# Computed substitutions in a nanobody against Immunity protein 8

Target, Immunity protein 8 of polymorphic toxin system, from Rhizobium/Agrobacterium group (possibly one domain of it): MLELRADIIVAISAGETFDIEMDGSETIANVSSDDADIWLQLAIGPKGADWTETFSVRVVTPNRVPFKSDETRIIRIHRYSHDTLLDYLRTAVAACERDTWEGCLEALRVKFLWEWDTPNARKRKR

Starting nanobody, numbered sequentially along the chain: DVQLQESGGGLVQAGGSLRLSCAASGSVDDFAVMGWWRQAPGKEREFVARITKRGRTKLADSVKGRFTISIDSAENTLALQMNRLKPEDTAVYYCFAFTRYMYWGQGTQVTVSS

Co-folded model of the target and the binder:
Amino acid sequence: MLELRADIIVAISAGETFDIEMDGSETIANVSSDDADIWLQLAIGPKGADWTETFSVRVVTPNRVPFKSDETRIIRIHRYSHDTLLDYLRTAVAACERDTWEGCLEALRVKFLWEWDTPNARKRKR
Amino acid sequence: DVQLQESGGGLVQAGGSLRLSCAASGSVDDFAVMGWWRQAPGKEREFVARITKRGRTKLADSVKGRFTISIDSAENTLALQMNRLKPEDTAVYYCFAFTRYMYWGQGTQVTVSS
């Protein structure tokens, strides 16, 4: 079973960016336990590899759950805290561990929006 | 809709330098992340470098010490300074930007002759 690592590239809340880290102390200053709407970009790859792939996800409290959205993946957190976010991300990524990267990627694409699954990925066309 | 346009590619001798630029519709200062990836013929695409709005950078191990990424707010461009180029750096280089979604440019060819 491959172990996965995840790093937060950036967090965006209310138009502001935050350079939070999975093992860092910096927090997102403009959210509260009952009001969060955060857009994350993540670097995820096998532990020990010198490469990662890029994913995004939106993290919301119940009051921010969109009426209709299939633009991205959504994590719902009942009460937001910095620690709750990090614990959720660690748990969600660990749940995607498989024997091969291809298996991990298939699982990750369900929970997170892979950069190559984005609407704009078609402009680079494979 | 975000549009990105790369420039500065070309043919250069090994050991030489090139500077790539990426122009964006709108302000480069509004993106949370900008960066570069590359793809050589017959190879998978490869991350090169990124910079966050707050200035945190990451470079691929294969280019550390040779490439520098920066935002030029006065020119409204993302830049990639490439020094000590090797034939292995030959690829189409693509600019990317992120706010809520990833956006990519159309690419610029870099060819490093031995």

The structures and binding outcomes below were computed, not measured, and are not experimental findings.

## Step 1: Arg56Gln

With Arg56Gln, the binder was predicted to bind the target far less avidly, so Arg56 was kept. In the starting design this CDR2 residue hydrogen-bonded to the backbone of target Ile8 and Ile9, packed against Asp19 and formed a salt bridge with Glu21. With Gln56, the model could not settle on a reliable placement of the binder. Gln is polar but uncharged, so the lost attraction to Glu21 is a likely reason.

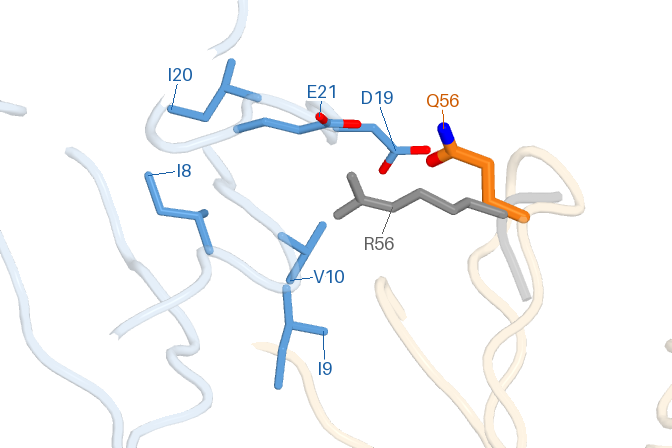
Close-up of Arg56Gln, laid onto the earlier design's pose, with target residues Ile8, Ile9, Val10, Asp19, Ile20 and Glu21. Dashes in these pictures mark polar contacts in a single prediction; the text follows the consensus of the predictions, so the two can differ.

## Step 2: Arg100Phe

Predicted binding of the target after Arg100Phe deteriorated severely, and the starting design remained the incumbent. Arg100, in CDR3, had packed against target Trp39, a strand residue. The Phe100 variant gave no dependable pose. Phe is aromatic and could in principle have packed on Trp39 as well, so the earlier contact alone does not explain the size of the loss.

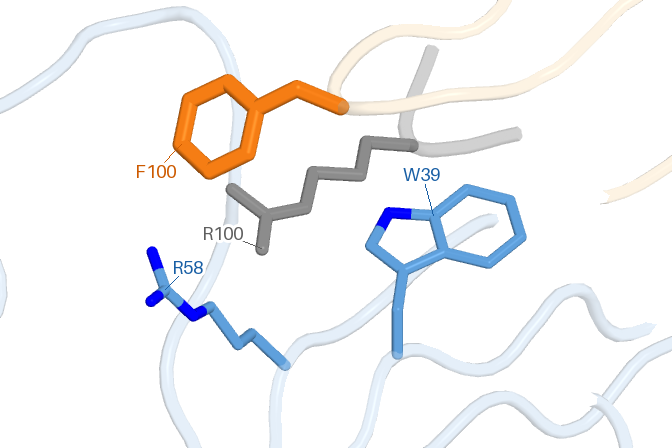
Close-up of Arg100Phe, with target residues Trp39 and Arg58.

## Step 3: Thr52Ser

Once Thr52Ser was in the sequence, affinity was predicted to be lower, and the substitution was not adopted. Thr52, in CDR2, had hydrogen-bonded to target Asp19. Ser52 kept a hydroxyl but lost that bond, making only marginal contact with target Thr17. Elsewhere, binder Ala32, Trp37 and Arg54 lost packing on Val10, Trp116 and Asp19 respectively, while binder Arg45 gained a salt bridge with Glu115. Ser lacks the methyl group of Thr, which may have left this part of CDR2 less well held.

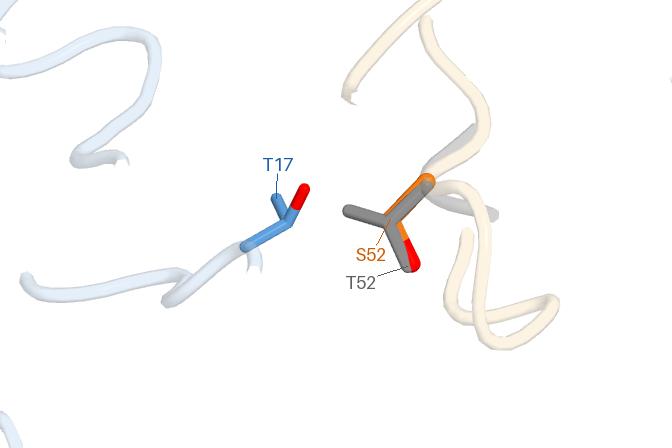
Close-up of Thr52Ser, with the old binder laid onto the new pose and target residue Thr17.

## Step 4: Lys53Ser + Phe98Asn + Met102Leu

Variant Lys53Ser + Phe98Asn + Met102Leu behaved in the predictions as a severely compromised binder, and none of the three substitutions was carried forward. Lys53, in CDR2, had packed on target Thr17. In CDR3, Phe98 had packed on Val10, Ile12, Leu40, Gln41 and Ser56, while Met102 had made only glancing contacts. The new side chains had no trustworthy placement. Putting polar Asn where Phe had met several nonpolar residues is a plausible cause, but the three changes were not separated.

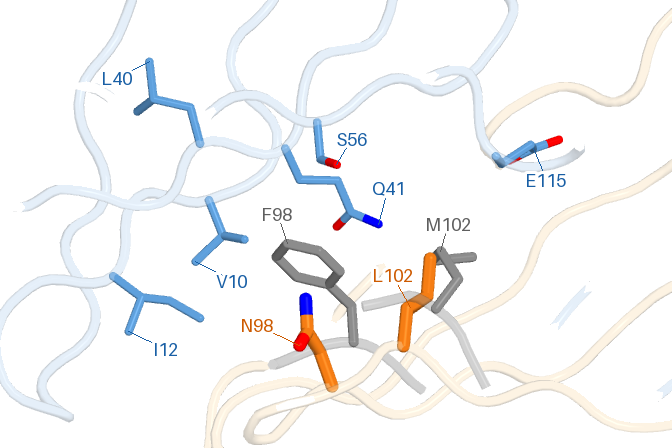
Close-up of Phe98Asn and Met102Leu, with target residues Val10, Ile12, Leu40, Gln41, Ser56 and Glu115.

## Step 5: Val33Arg

With Val33Arg, the binder was predicted to bind the target about as well as before; the starting design stayed the incumbent. Val33, in CDR1, had packed on target Ile9 and Val10. Arg33 kept the Val10 contact and added salt bridges with Asp19 and Glu21. The pose shifted, however: binder Ala32 lost its packing on Val10 and Ile12, and Arg50 its packing on Ile9, while Arg54 gained a salt bridge with Asp23. The new charge pairs probably offset the lost nonpolar contacts.

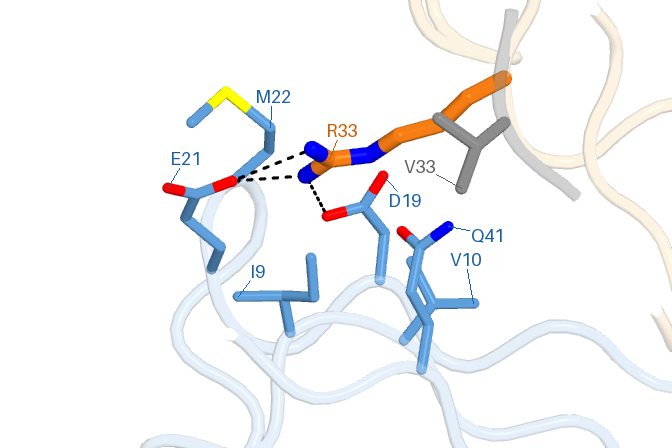
Close-up of Val33Arg, with target residues Ile9, Val10, Asp19, Glu21, Met22 and Gln41.

## Step 6: Phe98Ile

Predicted binding of the target after Phe98Ile deteriorated severely, and Phe98 was retained. Its ring had reached the same five target residues as in step 4, among them Val10, Ile12 and Leu40. Ile is also nonpolar, though smaller and not aromatic, yet the model found no convincing pose for it. The contacts do not show why so conservative a substitution should have cost so much.

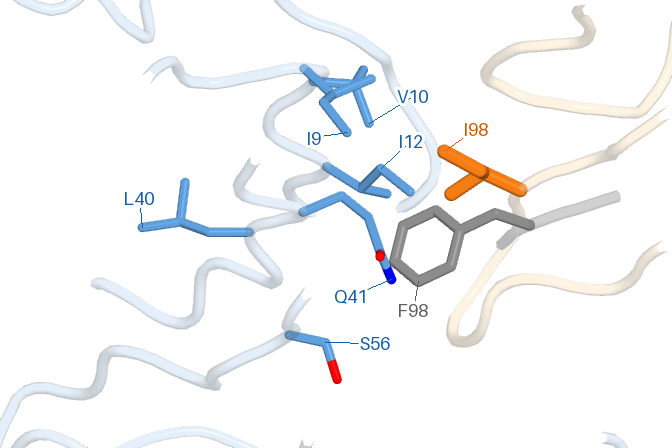
Close-up of Phe98Ile, with target residues Ile9, Val10, Ile12, Leu40, Gln41 and Ser56.

## Step 7: Arg56Trp

Once Arg56Trp was in the sequence, affinity was predicted to be far lower, and Arg56 again stayed. The Arg side chain had bonded to the backbone of target Ile8 and Ile9 and paired with Glu21. Trp56 could not be placed with confidence. Trp is large but carries no positive charge, so, as with Gln56, the missing partner for Glu21 probably mattered.

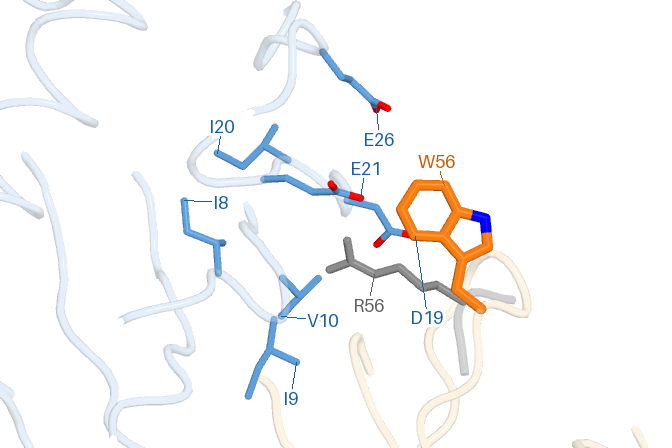
Close-up of Arg56Trp, laid onto the earlier design's pose, with target residues Ile8, Ile9, Val10, Asp19, Ile20, Glu21 and Glu26.

## Step 8: Arg50Ser + Phe98Gly + Met102Ile

Variant Arg50Ser + Phe98Gly + Met102Ile behaved in the predictions as a greatly improved binder, and all three substitutions entered the new incumbent. Two direct contacts shrank: Ser50 only grazed target Ile9, which Arg50 had packed on, and Gly98 made no steady contact. Ile102 packed on Gln41, where Met102 had barely reached. The pose also shifted, and binder Trp37 exchanged its packing on Trp116 for packing on Thr54 and Glu115 plus a hydrogen bond to Thr54. Smaller side chains at 50 and 98 may have allowed this closer fit, but the predicted gain belongs to the trio, not to any one member.

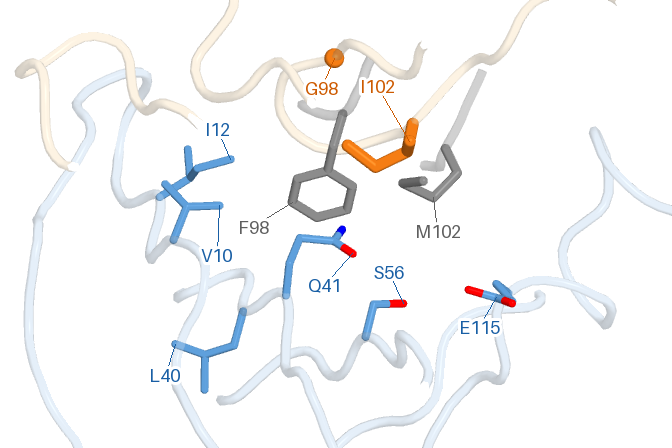
Close-up of Phe98Gly and Met102Ile, with target residues Val10, Ile12, Leu40, Gln41, Ser56 and Glu115.

## Step 9: Thr52Trp + Lys58Arg + Ile102Leu

With Thr52Trp + Lys58Arg + Ile102Leu, the binder was predicted to bind the target far less avidly, and the step 8 design remained the incumbent. In that design, Thr52 packed on target Val10 and Asp19 and hydrogen-bonded to Asp19; Lys58 formed salt bridges with Asp7 and Glu21; Ile102 packed on Gln41. None of the replacements had a reliable pose. Lys58Arg preserved charge and Ile102Leu preserved nonpolar character, so the much bulkier Trp52 is the likeliest culprit, though this was not isolated.

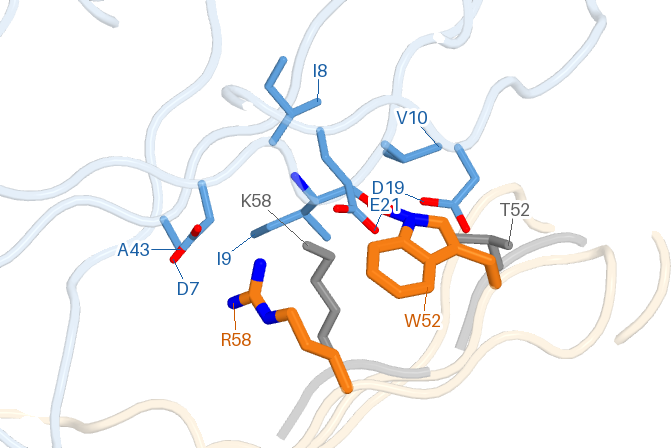
Close-up of Thr52Trp and Lys58Arg, with target residues Asp7, Ile8, Ile9, Val10, Asp19, Glu21 and Ala43.

## Step 10: Arg54Ser

Predicted binding of the target after Arg54Ser deteriorated severely, and Arg54 was kept. This CDR2 residue had packed on Thr17, in a target strand. The Ser54 variant had no firmly predicted position. Ser is much shorter than Arg and uncharged, so it probably could not replace that packing.

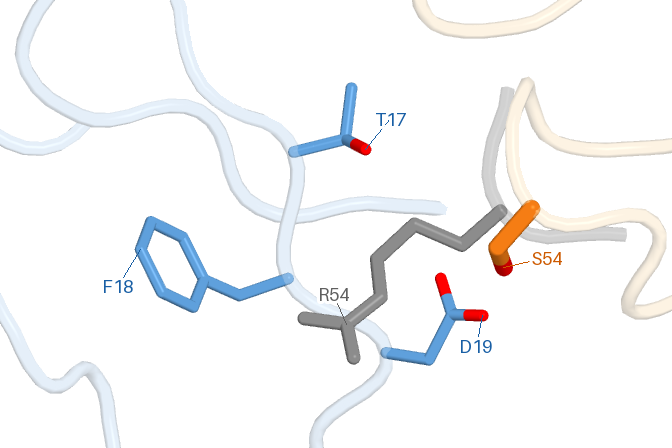
Close-up of Arg54Ser, laid onto the earlier design's pose, with target residues Thr17, Phe18 and Asp19.

## Step 11: Arg54Lys + Arg56Lys + Arg100Glu

Once Arg54Lys + Arg56Lys + Arg100Glu was in the sequence, affinity was predicted to be essentially unchanged, and the incumbent was not replaced. Lys54 hydrogen-bonded to the backbone of target Thr17 and packed on Asp19. Lys56 kept the salt bridge with Glu21 but bonded to the backbone of Ile20 alone, whereas Arg56 had reached Ile8, Ile9, Asp19 and Ile20. Glu100 packed on Ile12 and Trp39. Binder Lys58 lost its salt bridge with Asp7. The positive charge retained at 54 and 56 probably helped preserve binding.

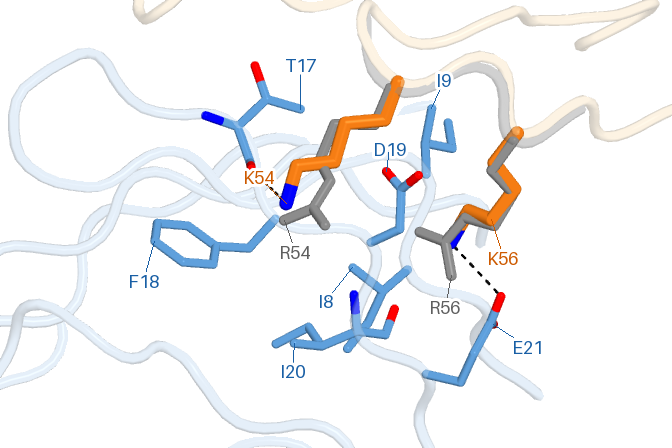
Close-up of Arg56Lys and Arg54Lys, with target residues Ile8, Ile9, Thr17, Phe18, Asp19, Ile20 and Glu21.

## Step 12: Ala32Tyr + Val33Leu + Arg56Lys

Variant Ala32Tyr + Val33Leu + Arg56Lys behaved in the predictions as a severely compromised binder, and nothing was carried forward. In CDR1, Ala32 had packed on target Ile12 and Val33 on Val10; Arg56 had held Glu21 and the neighboring backbone. The triple variant yielded no credible pose. Because Lys56 had been tolerated in step 11, the larger CDR1 side chains, Tyr32 above all, are the more likely cause, but the combination leaves this open.

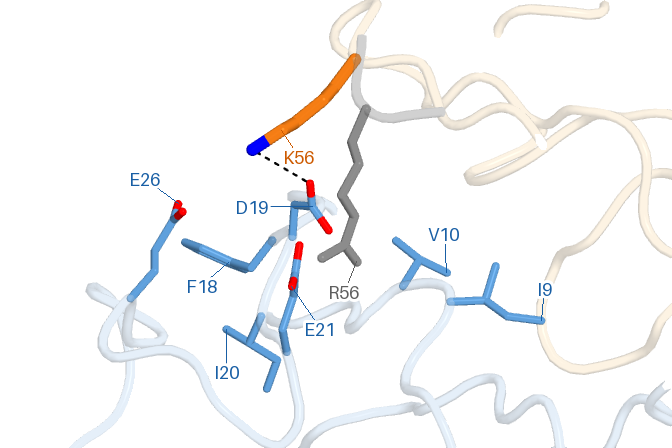
Close-up of Arg56Lys, with target residues Ile9, Val10, Phe18, Asp19, Ile20, Glu21 and Glu26.

## Step 13: Arg54Tyr + Arg56Trp + Tyr103Lys

With Arg54Tyr + Arg56Trp + Tyr103Lys, the binder was predicted to bind the target far less avidly, and the incumbent stood. Arg54 had packed on target Thr17, and Arg56 had combined backbone hydrogen bonds with the Glu21 salt bridge. Tyr103, in CDR3, had only brushed Asn120. No pose for the variant could be trusted. Two positive charges were removed from CDR2, and Arg56Trp had already failed alone in step 7, so its contribution here is likely but not proven.

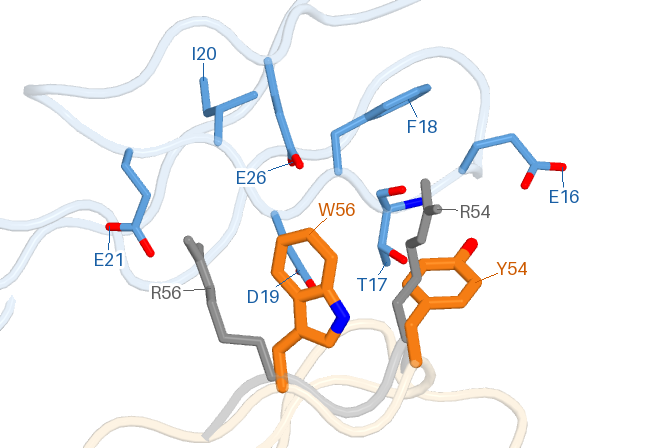
Close-up of Arg56Trp and Arg54Tyr, laid onto the earlier design's pose, with target residues Glu16, Thr17, Phe18, Asp19, Ile20, Glu21 and Glu26.

## Step 14: Arg100Tyr

Predicted binding of the target after Arg100Tyr improved, and the substitution was added to the incumbent. Arg100 had packed on target Trp39. Tyr100 kept that contact, added packing on Ile12 and hydrogen-bonded to the backbone of Gly15, in a target loop. Nearby, binder Ile102 moved its packing from Gln41 to Trp39, while Tyr101 lost its own contact with Trp39. Tyr joins an aromatic ring to a hydroxyl, which probably suits a site with both nonpolar and polar features; Phe, tried in the starting design, has no hydroxyl.

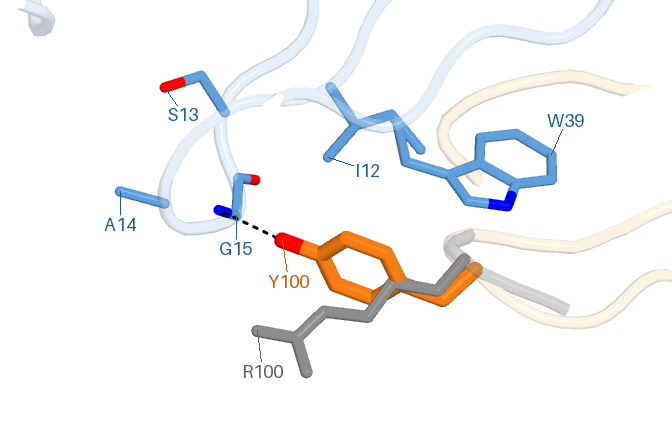
Close-up of Arg100Tyr, with target residues Ile12, Ser13, Ala14, Gly15 and Trp39.

## Step 15: Arg56Asn

Once Arg56Asn was in the sequence, affinity was predicted to be far lower, and Arg56 remained. Here the contacts could be read directly: Asn56 still packed on target Asp19, but its hydrogen bonds to the backbone of Ile8, Ile9, Asp19 and Ile20 were gone, as was the salt bridge with Glu21. A new hydrogen bond from binder Lys58 to the backbone of Ile8 did not compensate. Asn is shorter than Arg and uncharged, which plausibly accounts for the loss.

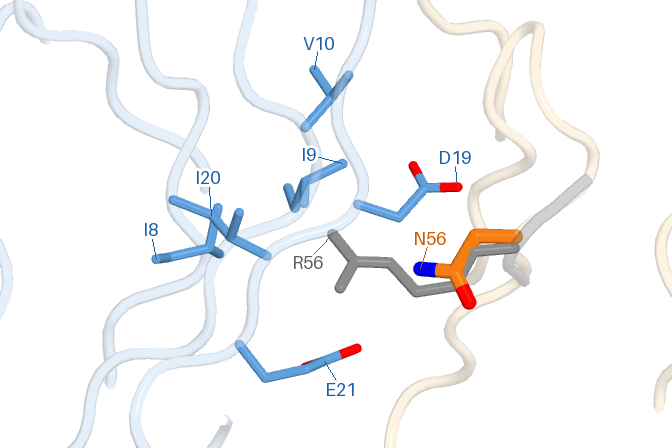
Close-up of Arg56Asn, with target residues Ile8, Ile9, Val10, Asp19, Ile20 and Glu21.

## Step 16: Ser50Asn + Gly55Ser + Tyr100Gln

Variant Ser50Asn + Gly55Ser + Tyr100Gln behaved in the predictions as a severely compromised binder, and none of its substitutions was adopted. Ser50 and Gly55, both in CDR2, had only skimmed target Ile9 and Asp19. Tyr100 had packed on Ile12 and Trp39 and bonded to the Gly15 backbone. The model offered no secure pose for the replacements. Gln lacks an aromatic ring, so losing Tyr100 is the likeliest cause, though the three changes were not separated.

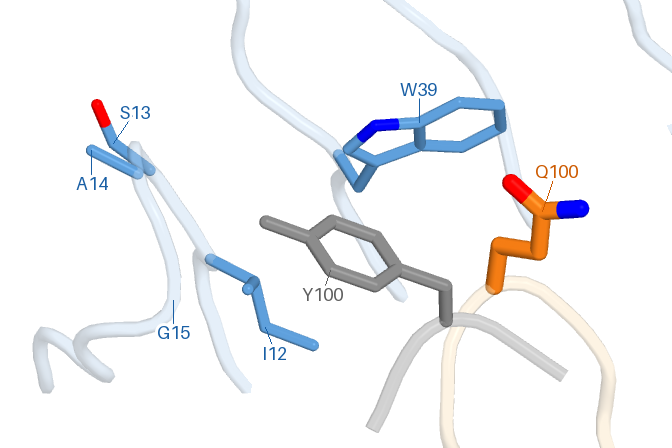
Close-up of Tyr100Gln, with target residues Ile12, Ser13, Ala14, Gly15 and Trp39.

## Final design

The best design was the one reached at step 14, carrying Arg50Ser, Phe98Gly, Met102Ile and Arg100Tyr. It was predicted to bind far better than the starting nanobody: DVQLQESGGGLVQAGGSLRLSCAASGSVDDFAVMGWWRQAPGKEREFVASITKRGRTKLADSVKGRFTISIDSAENTLALQMNRLKPEDTAVYYCFAGTYYIYWGQGTQVTVSS

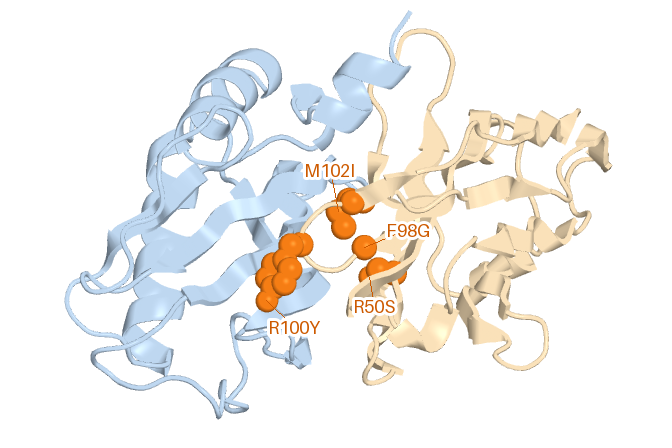
The whole final complex, with the target pale blue, the binder pale orange and the side chains that differ from the start shown as orange spheres.

## What this target wants from a binder

The predictions favor a positively charged CDR2 facing the target's Asp19–Glu21 loop. Position 56 was the most consistent: Arg was best kept, and Gln, Trp and Asn each failed alone. Lys was tolerated in one combination but not in another. Position 54 also favors a long, positive side chain, since Ser failed alone and Lys was acceptable in combination. At position 52, Thr suits the contact with Asp19; Ser was worse, and Trp failed within a triple change.

In CDR3, position 100 favors Tyr, which can pack on Ile12 and Trp39 and bond to the Gly15 backbone. Phe failed in the starting design, Gln failed in combination, and Glu was merely tolerated in combination. Gly98, Ser50 and Ile102 are best treated as a set, because their predicted benefit was never divided among them. Ile98 failed without the other two.

In CDR1, small Ala32 and Val33 fit against Ile12 and Val10. Arg33 was tolerated in the starting design, but enlarging both positions together, alongside Arg56Lys, was not. Overall, the predictions advise against removing positive charge at 54 or 56, and suggest caution with added bulk at 32 or 52.